# Nanobody design against a Psychrobacter Hpt domain

The nanobody covered a helical face of an Hpt domain-containing protein from Psychrobacter, where a patch of leucine and methionine side chains lay between acidic residues and a low stretch of glycine and alanine. All structures and outcomes described here were computed by a model, and none was tested in the laboratory.

Target sequence: MSQTHDQTLTDIVIDYEQFDEMRDLLEDDFQELVSTYIIDSRHRIGLLATAVTENDNVNGFEIAHAIKGASANLGAVQMLELSSKLQEASRANTINQYESTVKQMMAAMDTLEADIQKYLGLS

Starting nanobody: QVQLQESGGGSVQAGGSLTLSCAASGYTPSLNVMGWFRQAPGKENEGVAAIILFADITTYADSVKGRFTISRDNAKDTVYLRMNSLKPEDTAIYYCASDFDILFRPNDYDYWGQGTQVTVSS

Predicted structure:
Amino acid sequence: MSQTHDQTLTDIVIDYEQFDEMRDLLEDDFQELVSTYIIDSRHRIGLLATAVTENDNVNGFEIAHAIKGASANLGAVQMLELSSKLQEASRANTINQYESTVKQMMAAMDTLEADIQKYLGLS
Amino acid sequence: QVQLQESGGGSVQAGGSLTLSCAASGYTPSLNVMGWFRQAPGKENEGVAAIILFADITTYADSVKGRFTISRDNAKDTVYLRMNSLKPEDTAIYYCASDFDILFRPNDYDYWGQGTQVTVSS
């Protein structure tokens, strides 16, 4: 059996109320927010994978916190949930038990980027 | 916990300028948003300006657009509020805050400074 720490992930990829509020607030800057979020989050997920492998809970906490905050602002719900889980794992000094969660984050980023492109009509 | 320390408050005559600064120190997870709120005597606390740190995107209250500028220091977790063309209505205690939501919603900023007084005389 895989580790039970990952037994449920929300079906909701994007909170569209939050996403649309951010789009309305930022107007012309919104595309930059989205592009920067995707690039930075993919980079940080790579750093988080290293923190998991090395059981580096101090850096794991900081990286997870950064992803969590950016995800909340954009309305990236799966990313928010997964990063919250890793932040709590880091607080408990158990981040090395969550390799499958980091893999879920990689997949969640791919789903998120595709869903954003579809929603905004980009192809 | 994060500690936010404001500085740069004071008294100026209407039409004058001030620059506030806010330094974040202590245990600091990567901060995603920093901003400024203000509270004038007898009034509710209101958002003034915010910056989304990972994208360097700024937003302002309508009452200060074109007069106030929020910016950040690349080397430190420090933000500045440059206030130009000050009016007596800008008199308030100015608070630095950080949190996860840039919509200026009350209680969305997790960390708050102690505040710095700005007084604008006519």

Numbering runs sequentially along each chain, without an antibody numbering scheme. At the start, the binder's CDR1 loop lay on target Ala66 and Gly69, CDR2 covered Leu26, Leu33 and Tyr37, and CDR3 reached Glu21, Met22 and Asn73. Each mutant was made from and compared with the parent sequence, meaning the best design up to that point. All changes were in the binder, and the residues they are said to contact belong to the target.

## The rim and floor of the site

The first mutant combined Ala55→Leu with Arg105→Tyr. Ala55 had rested against Thr36, and Arg105 had formed a salt bridge with Glu21. The mutant was a poorer predicted binder than the parent sequence. The model could not place it reliably, so crowding at position 55 and loss of the charge pair both remained possible causes.

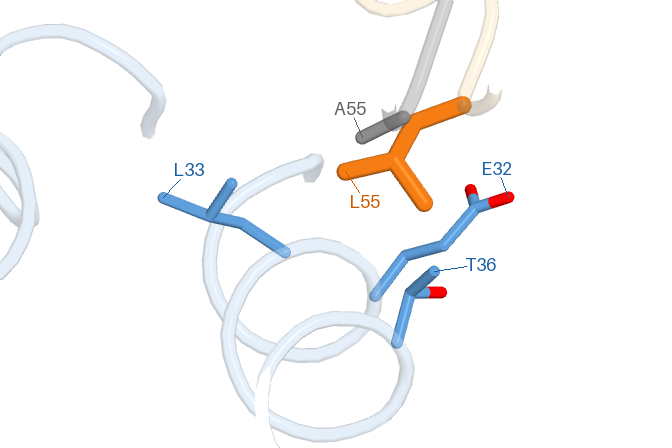
Ala55→Leu beside target Glu32, Leu33 and Thr36, with the old side chain gray, the new one orange and target residues blue. In every panel, a dashed line is a polar contact in that particular model; the text goes by what most predictions agree on, which may be fewer bonds.

Leu103→Arg and Arg105→Lys altered two CDR3 residues that met Glu21, the first by packing and the second through its charge. This mutant performed about as well as the parent sequence in silico and was not kept. Lys105 had no stable contact, but Arg103 formed a salt bridge with Glu21, hydrogen-bonded to Gln18 and packed against Glu21 and Met22. One charge pair may simply have replaced the other.

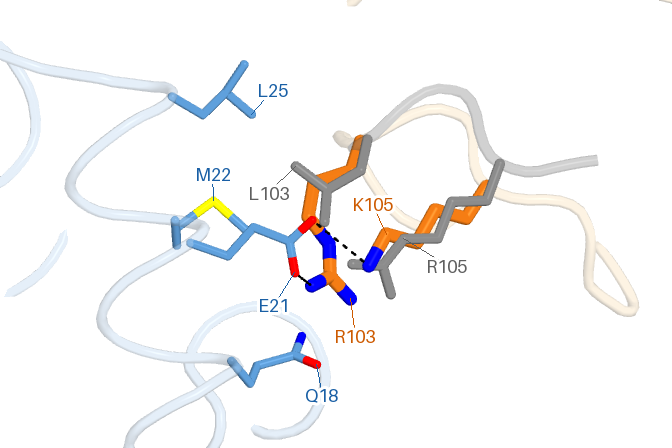
Leu103→Arg and Arg105→Lys with target Gln18, Glu21, Met22 and Leu25.

Next came Phe100→Leu and Ile102→Trp. The backbone of Phe100 had hydrogen-bonded to Asn73, while Ile102 had lain against Met22. The pair underperformed in silico, and no dependable pose emerged. Tryptophan may have been too bulky, or the phenylalanine ring may have supported the loop's shape.

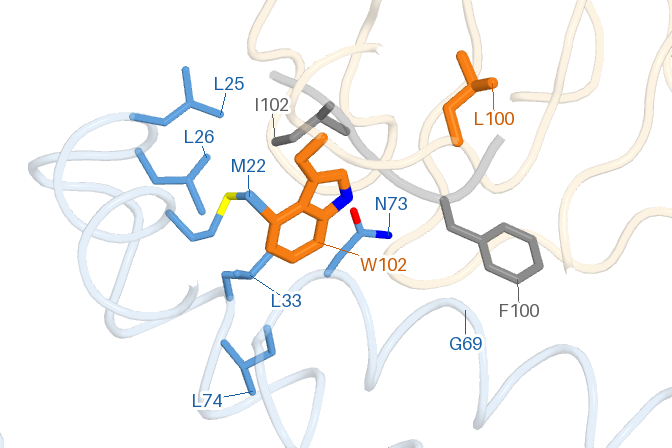
Ile102→Trp and Phe100→Leu near target Met22, Leu25, Leu26, Leu33 and Asn73.

Asn32→Pro and Ile52→Asp replaced a residue lying over Gly69 and one packed against Leu26 and Leu33. The result was a far poorer predicted binder, with no trustworthy placement. Burying a carboxylate among leucines is usually costly, and proline could also have distorted CDR1.

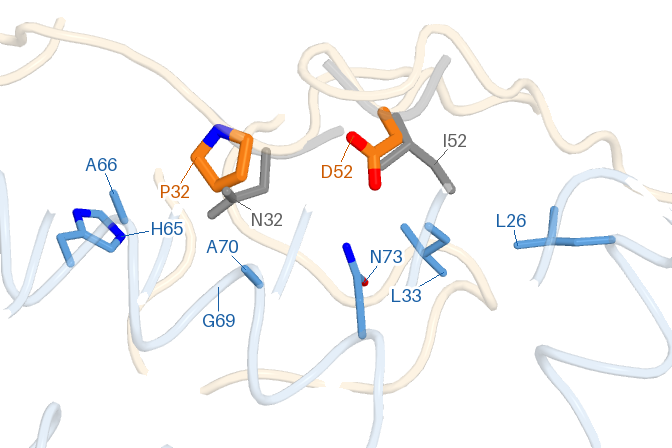
Asn32→Pro and Ile52→Asp with target Leu26, Leu33, Ala66, Gly69 and Asn73.

## CDR3 near Gln18 and Glu21

Asp101→Ile was paired with Ile102→Thr. Asp101 had only grazed Asn73, and Ile102 had packed against Met22. This mutant outperformed the parent sequence in silico and replaced it. Ile101 packed on Ala72 and made a backbone hydrogen bond to Gln18, while Thr102 lightly touched Gln18 and Glu21. Elsewhere, binder Thr59 gained a hydrogen bond to the Leu25 backbone, and binder Ser30 stopped packing on Ala66. Trading an acid for a nonpolar side chain plausibly suited this acidic target, though neither change was tested alone.

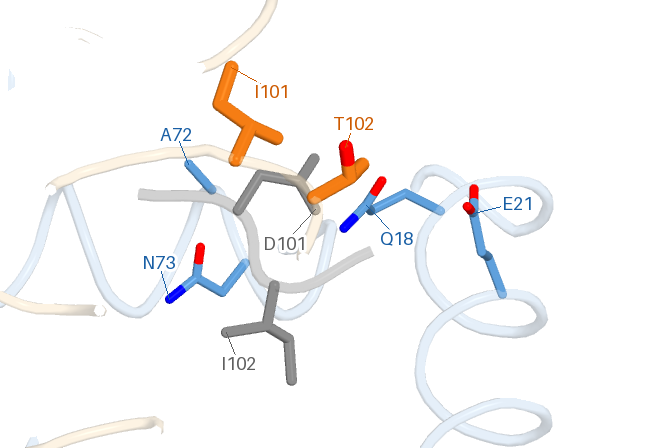
Ile102→Thr and Asp101→Ile near target Gln18, Glu21, Ala72 and Asn73, with the old binder laid onto the new pose.

Thr102→Val and Asp108→Glu followed, at one residue that brushed Gln18 and Glu21 and another with no lasting contact. Predicted binding was essentially unchanged, and the parent sequence stayed. Val102 made the same light contacts and Glu108 remained uninvolved, suggesting that the threonine hydroxyl mattered little at this stage.

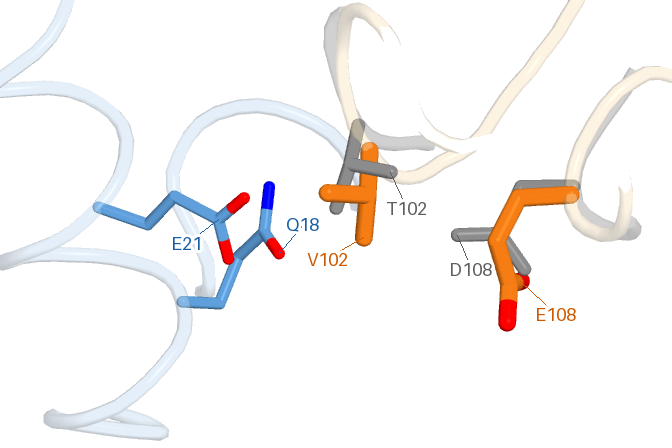
Thr102→Val and Asp108→Glu with target Gln18 and Glu21.

## CDR1 and the leucine patch

Ser30→Tyr and Ala55→His enlarged two small residues. Ser30 had a backbone hydrogen bond to His65, and Ala55 sat against Thr36. The mutant underperformed by a wide margin in silico and could not be positioned with confidence. Either ring might have kept its loop from settling close to the helices.

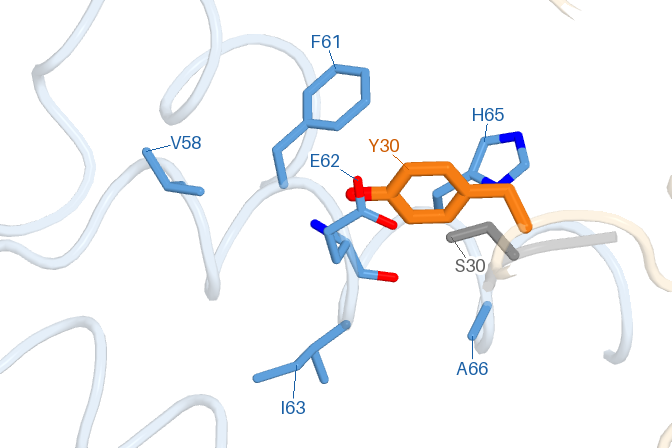
Ser30→Tyr near target Phe61, Glu62, His65 and Ala66, with the mutant laid onto the earlier design's pose.

In the mutant carrying Tyr27→Lys and Ile52→Thr, the old tyrosine had barely reached Phe61, whereas the isoleucine had packed on Leu26 and Leu33. It was a much poorer predicted binder, and its pose was uncertain. The smaller, more polar threonine probably covered the leucines less well, although Tyr27 may also have helped to shape CDR1.

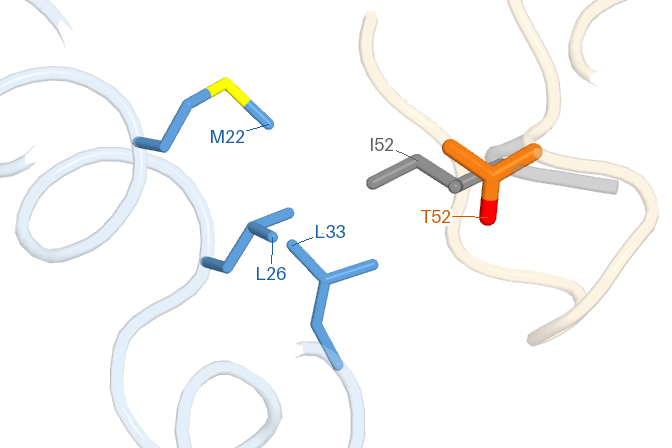
Ile52→Thr facing target Met22, Leu26 and Leu33.

Tyr27→Gln and Ile52→Leu revisited the same light contact with Phe61 and the same packing on the two leucines. This combination underperformed in silico. Gln27 made no consistent contact, and Leu52 kept Leu33 but lost Leu26. Because leucine and isoleucine are equal in size, the lost contact hinted that shape mattered as well as hydrophobicity, though the glutamine could have contributed to the outcome.

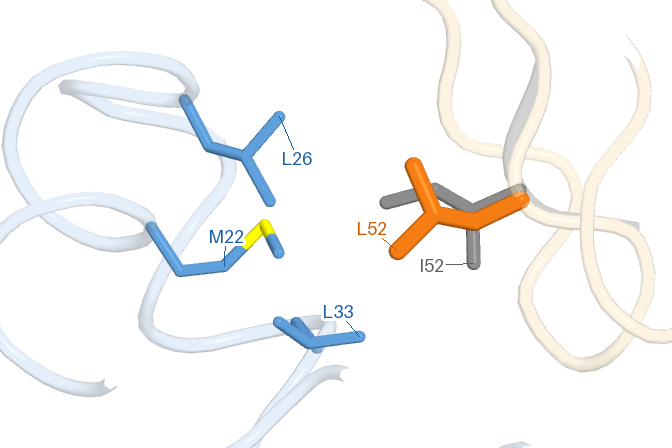
Ile52→Leu facing target Met22, Leu26 and Leu33.

Thr28→Tyr came with Leu103→Pro. Thr28 had no regular partner on the target, and Leu103 by then lay against Met22 and Leu25. The mutant was a far better predicted binder and became the parent sequence. Tyr28 also lacked a stable contact, and Pro103 kept the leucine's partners. Binder Thr102 gained packing on Glu21, while binder Thr59 lost its hydrogen bond. These contacts did not explain so large a gain; proline may have stiffened CDR3 in a suitable shape, but its effect was not isolated.

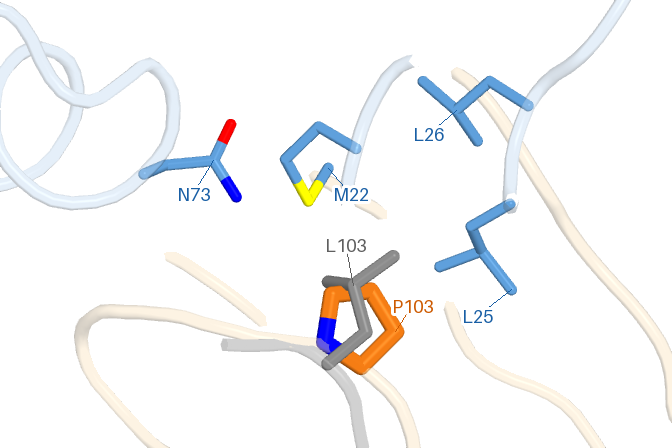
Leu103→Pro with target Met22, Leu25, Leu26 and Asn73.

Asn32→Thr and Ile57→Leu were then introduced together. Asn32 had packed on Gly69 and hydrogen-bonded to its backbone, and Ile57 had touched Leu26, Glu32 and Leu33. The mutant outperformed the parent sequence in silico, so both changes were carried forward. Thr32 kept the packing without the hydrogen bond, and Leu57 added Asp29 to its partners. Within CDR2, Ile52 reached Met22, Phe54 exchanged Thr36 for Asn73, and Thr59 regained its bond to Leu25. The loop seemed to have settled more snugly over the nonpolar patch.

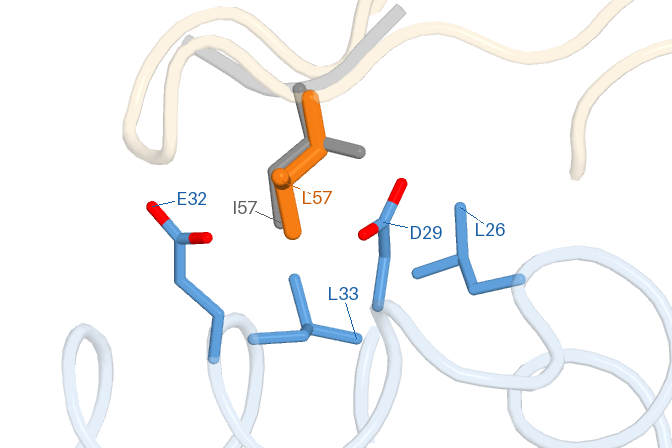
Ile57→Leu among target Leu26, Asp29, Glu32 and Leu33.

## CDR2 along the target helices

Ser30→Tyr was tried again, now with Phe54→Ile. Ser30 still had its backbone bond to His65, and Phe54 spanned Leu33, Tyr37, Ala70 and Asn73. This was a far poorer predicted binder than the parent sequence. Tyr30 made no persistent contact, and Ile54 touched Thr36 in place of Asn73. Binder Pro29 left His65 and binder Ile52 left Leu33, suggesting that both loops had shifted.

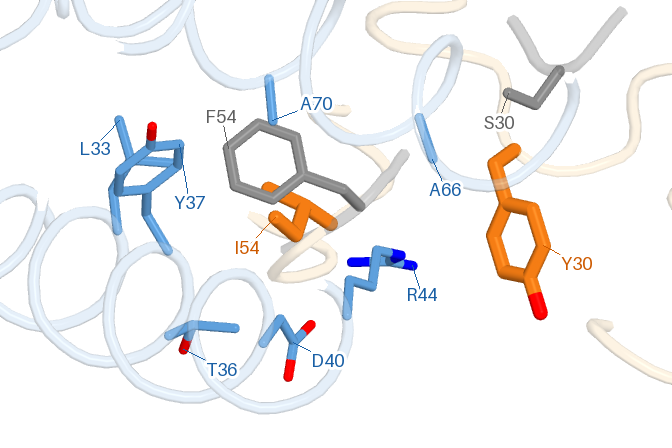
Phe54→Ile and Ser30→Tyr with target Leu33, Thr36, Tyr37, Ala66 and Ala70.

Val33→Asp and Phe54→Thr changed a residue that just reached Asn73 and the ring that lay between Leu33 and Asn73. The mutant underperformed in silico. Asp33 hydrogen-bonded to Asn73, and binder Asp99 to His65, but Thr54 reached only Leu33, Thr36 and Tyr37, and binder Ile52 lost Met22 and Leu33. The new polar bonds apparently did not make up for the lost packing.

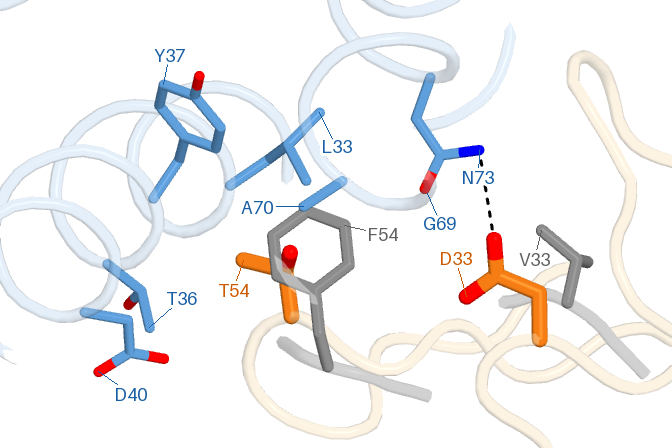
Phe54→Thr and Val33→Asp with target Leu33, Thr36, Tyr37, Ala70 and Asn73.

Another mutant carried Ser30→Asn and Leu57→Tyr. The serine had bonded to His65, and the leucine had covered Leu26, Asp29, Glu32 and Leu33. In silico, it underperformed heavily. Asn30 only skimmed His65, and Tyr57 hydrogen-bonded to Asp29 while giving up Glu32 and Leu33. A looser hold on His65, poorer coverage of the leucine patch, or both could have been responsible.

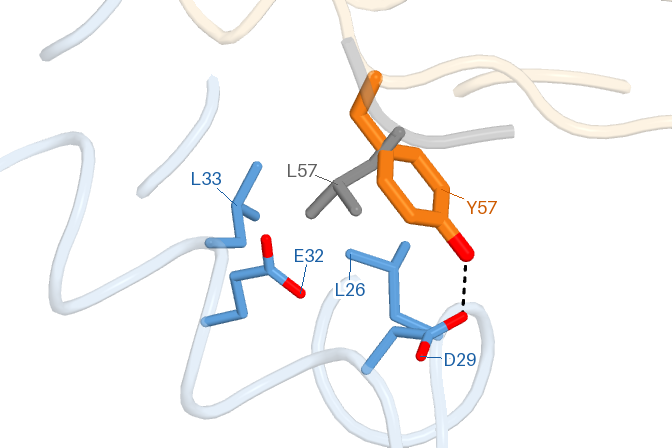
Leu57→Tyr beside target Leu26, Asp29, Glu32 and Leu33.

Ala55→Val and Leu57→Ile placed β-branched side chains at the Thr36 contact and at the position spanning Leu26, Asp29, Glu32 and Leu33. The mutant was a much poorer predicted binder. Val55 added Leu33 and Ile57 kept all the leucine's partners, yet binder Ile52 lost Met22 and Leu33, and binder Thr59 lost its hydrogen bond. The extra bulk at 55 may have propped CDR2 away from the surface, but reverting position 57 could also have played a part.

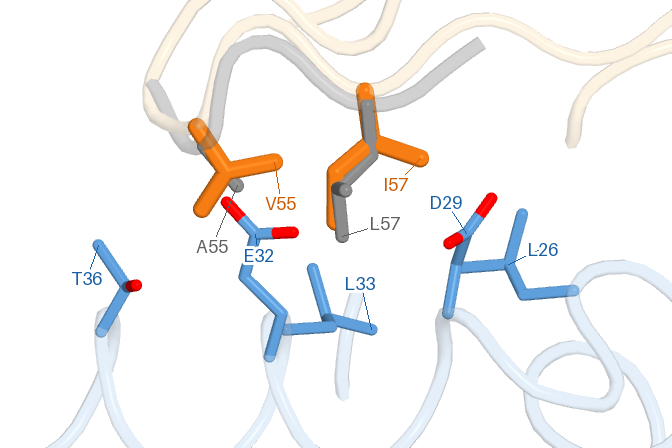
Leu57→Ile and Ala55→Val with target Leu26, Asp29, Glu32, Leu33 and Thr36.

## The whole interface

The best design carried Thr28→Tyr, Asn32→Thr, Ile57→Leu, Asp101→Ile, Ile102→Thr and Leu103→Pro. It was a far better predicted binder than the starting nanobody, and its interface was modelled with confidence.

Final nanobody: QVQLQESGGGSVQAGGSLTLSCAASGYYPSLTVMGWFRQAPGKENEGVAAIILFADLTTYADSVKGRFTISRDNAKDTVYLRMNSLKPEDTAIYYCASDFITPFRPNDYDYWGQGTQVTVSS

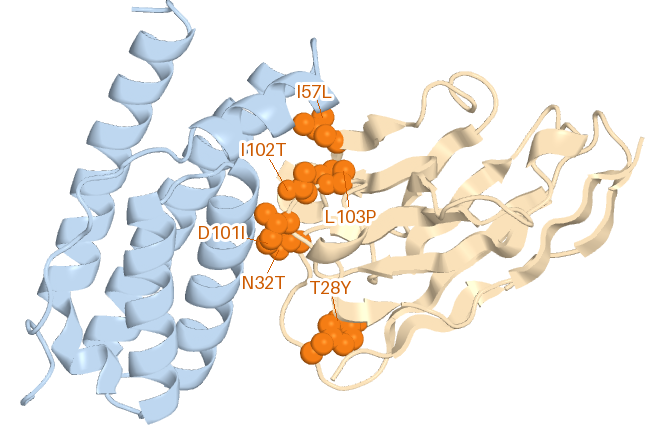
The final complex, with the target pale blue, the binder pale orange and side chains that differ from the start as orange spheres.

The predictions favored a closely fitted nonpolar CDR2: isoleucine at 52 on target Met22, Leu26 and Leu33, an aromatic ring at 54 reaching Tyr37 and Ala70, alanine at 55 against Thr36, and leucine at 57. In CDR1 they favored compact residues, with Ser30 at target His65 and Thr32 over Gly69. The preferred CDR3 had nonpolar Ile101 on target Ala72 with its backbone bonded to Asn73, a small threonine or valine at 102, Pro103 and Phe104 against Leu25, and a positive charge near Glu21.

Since changes always came in pairs, each preference was an inference. The predictions argued against larger residues at binder positions 30 and 55, polar or reshaped ones at 52, smaller ones at 54, and hydrogen bonds gained at the expense of packing on the target's leucine patch.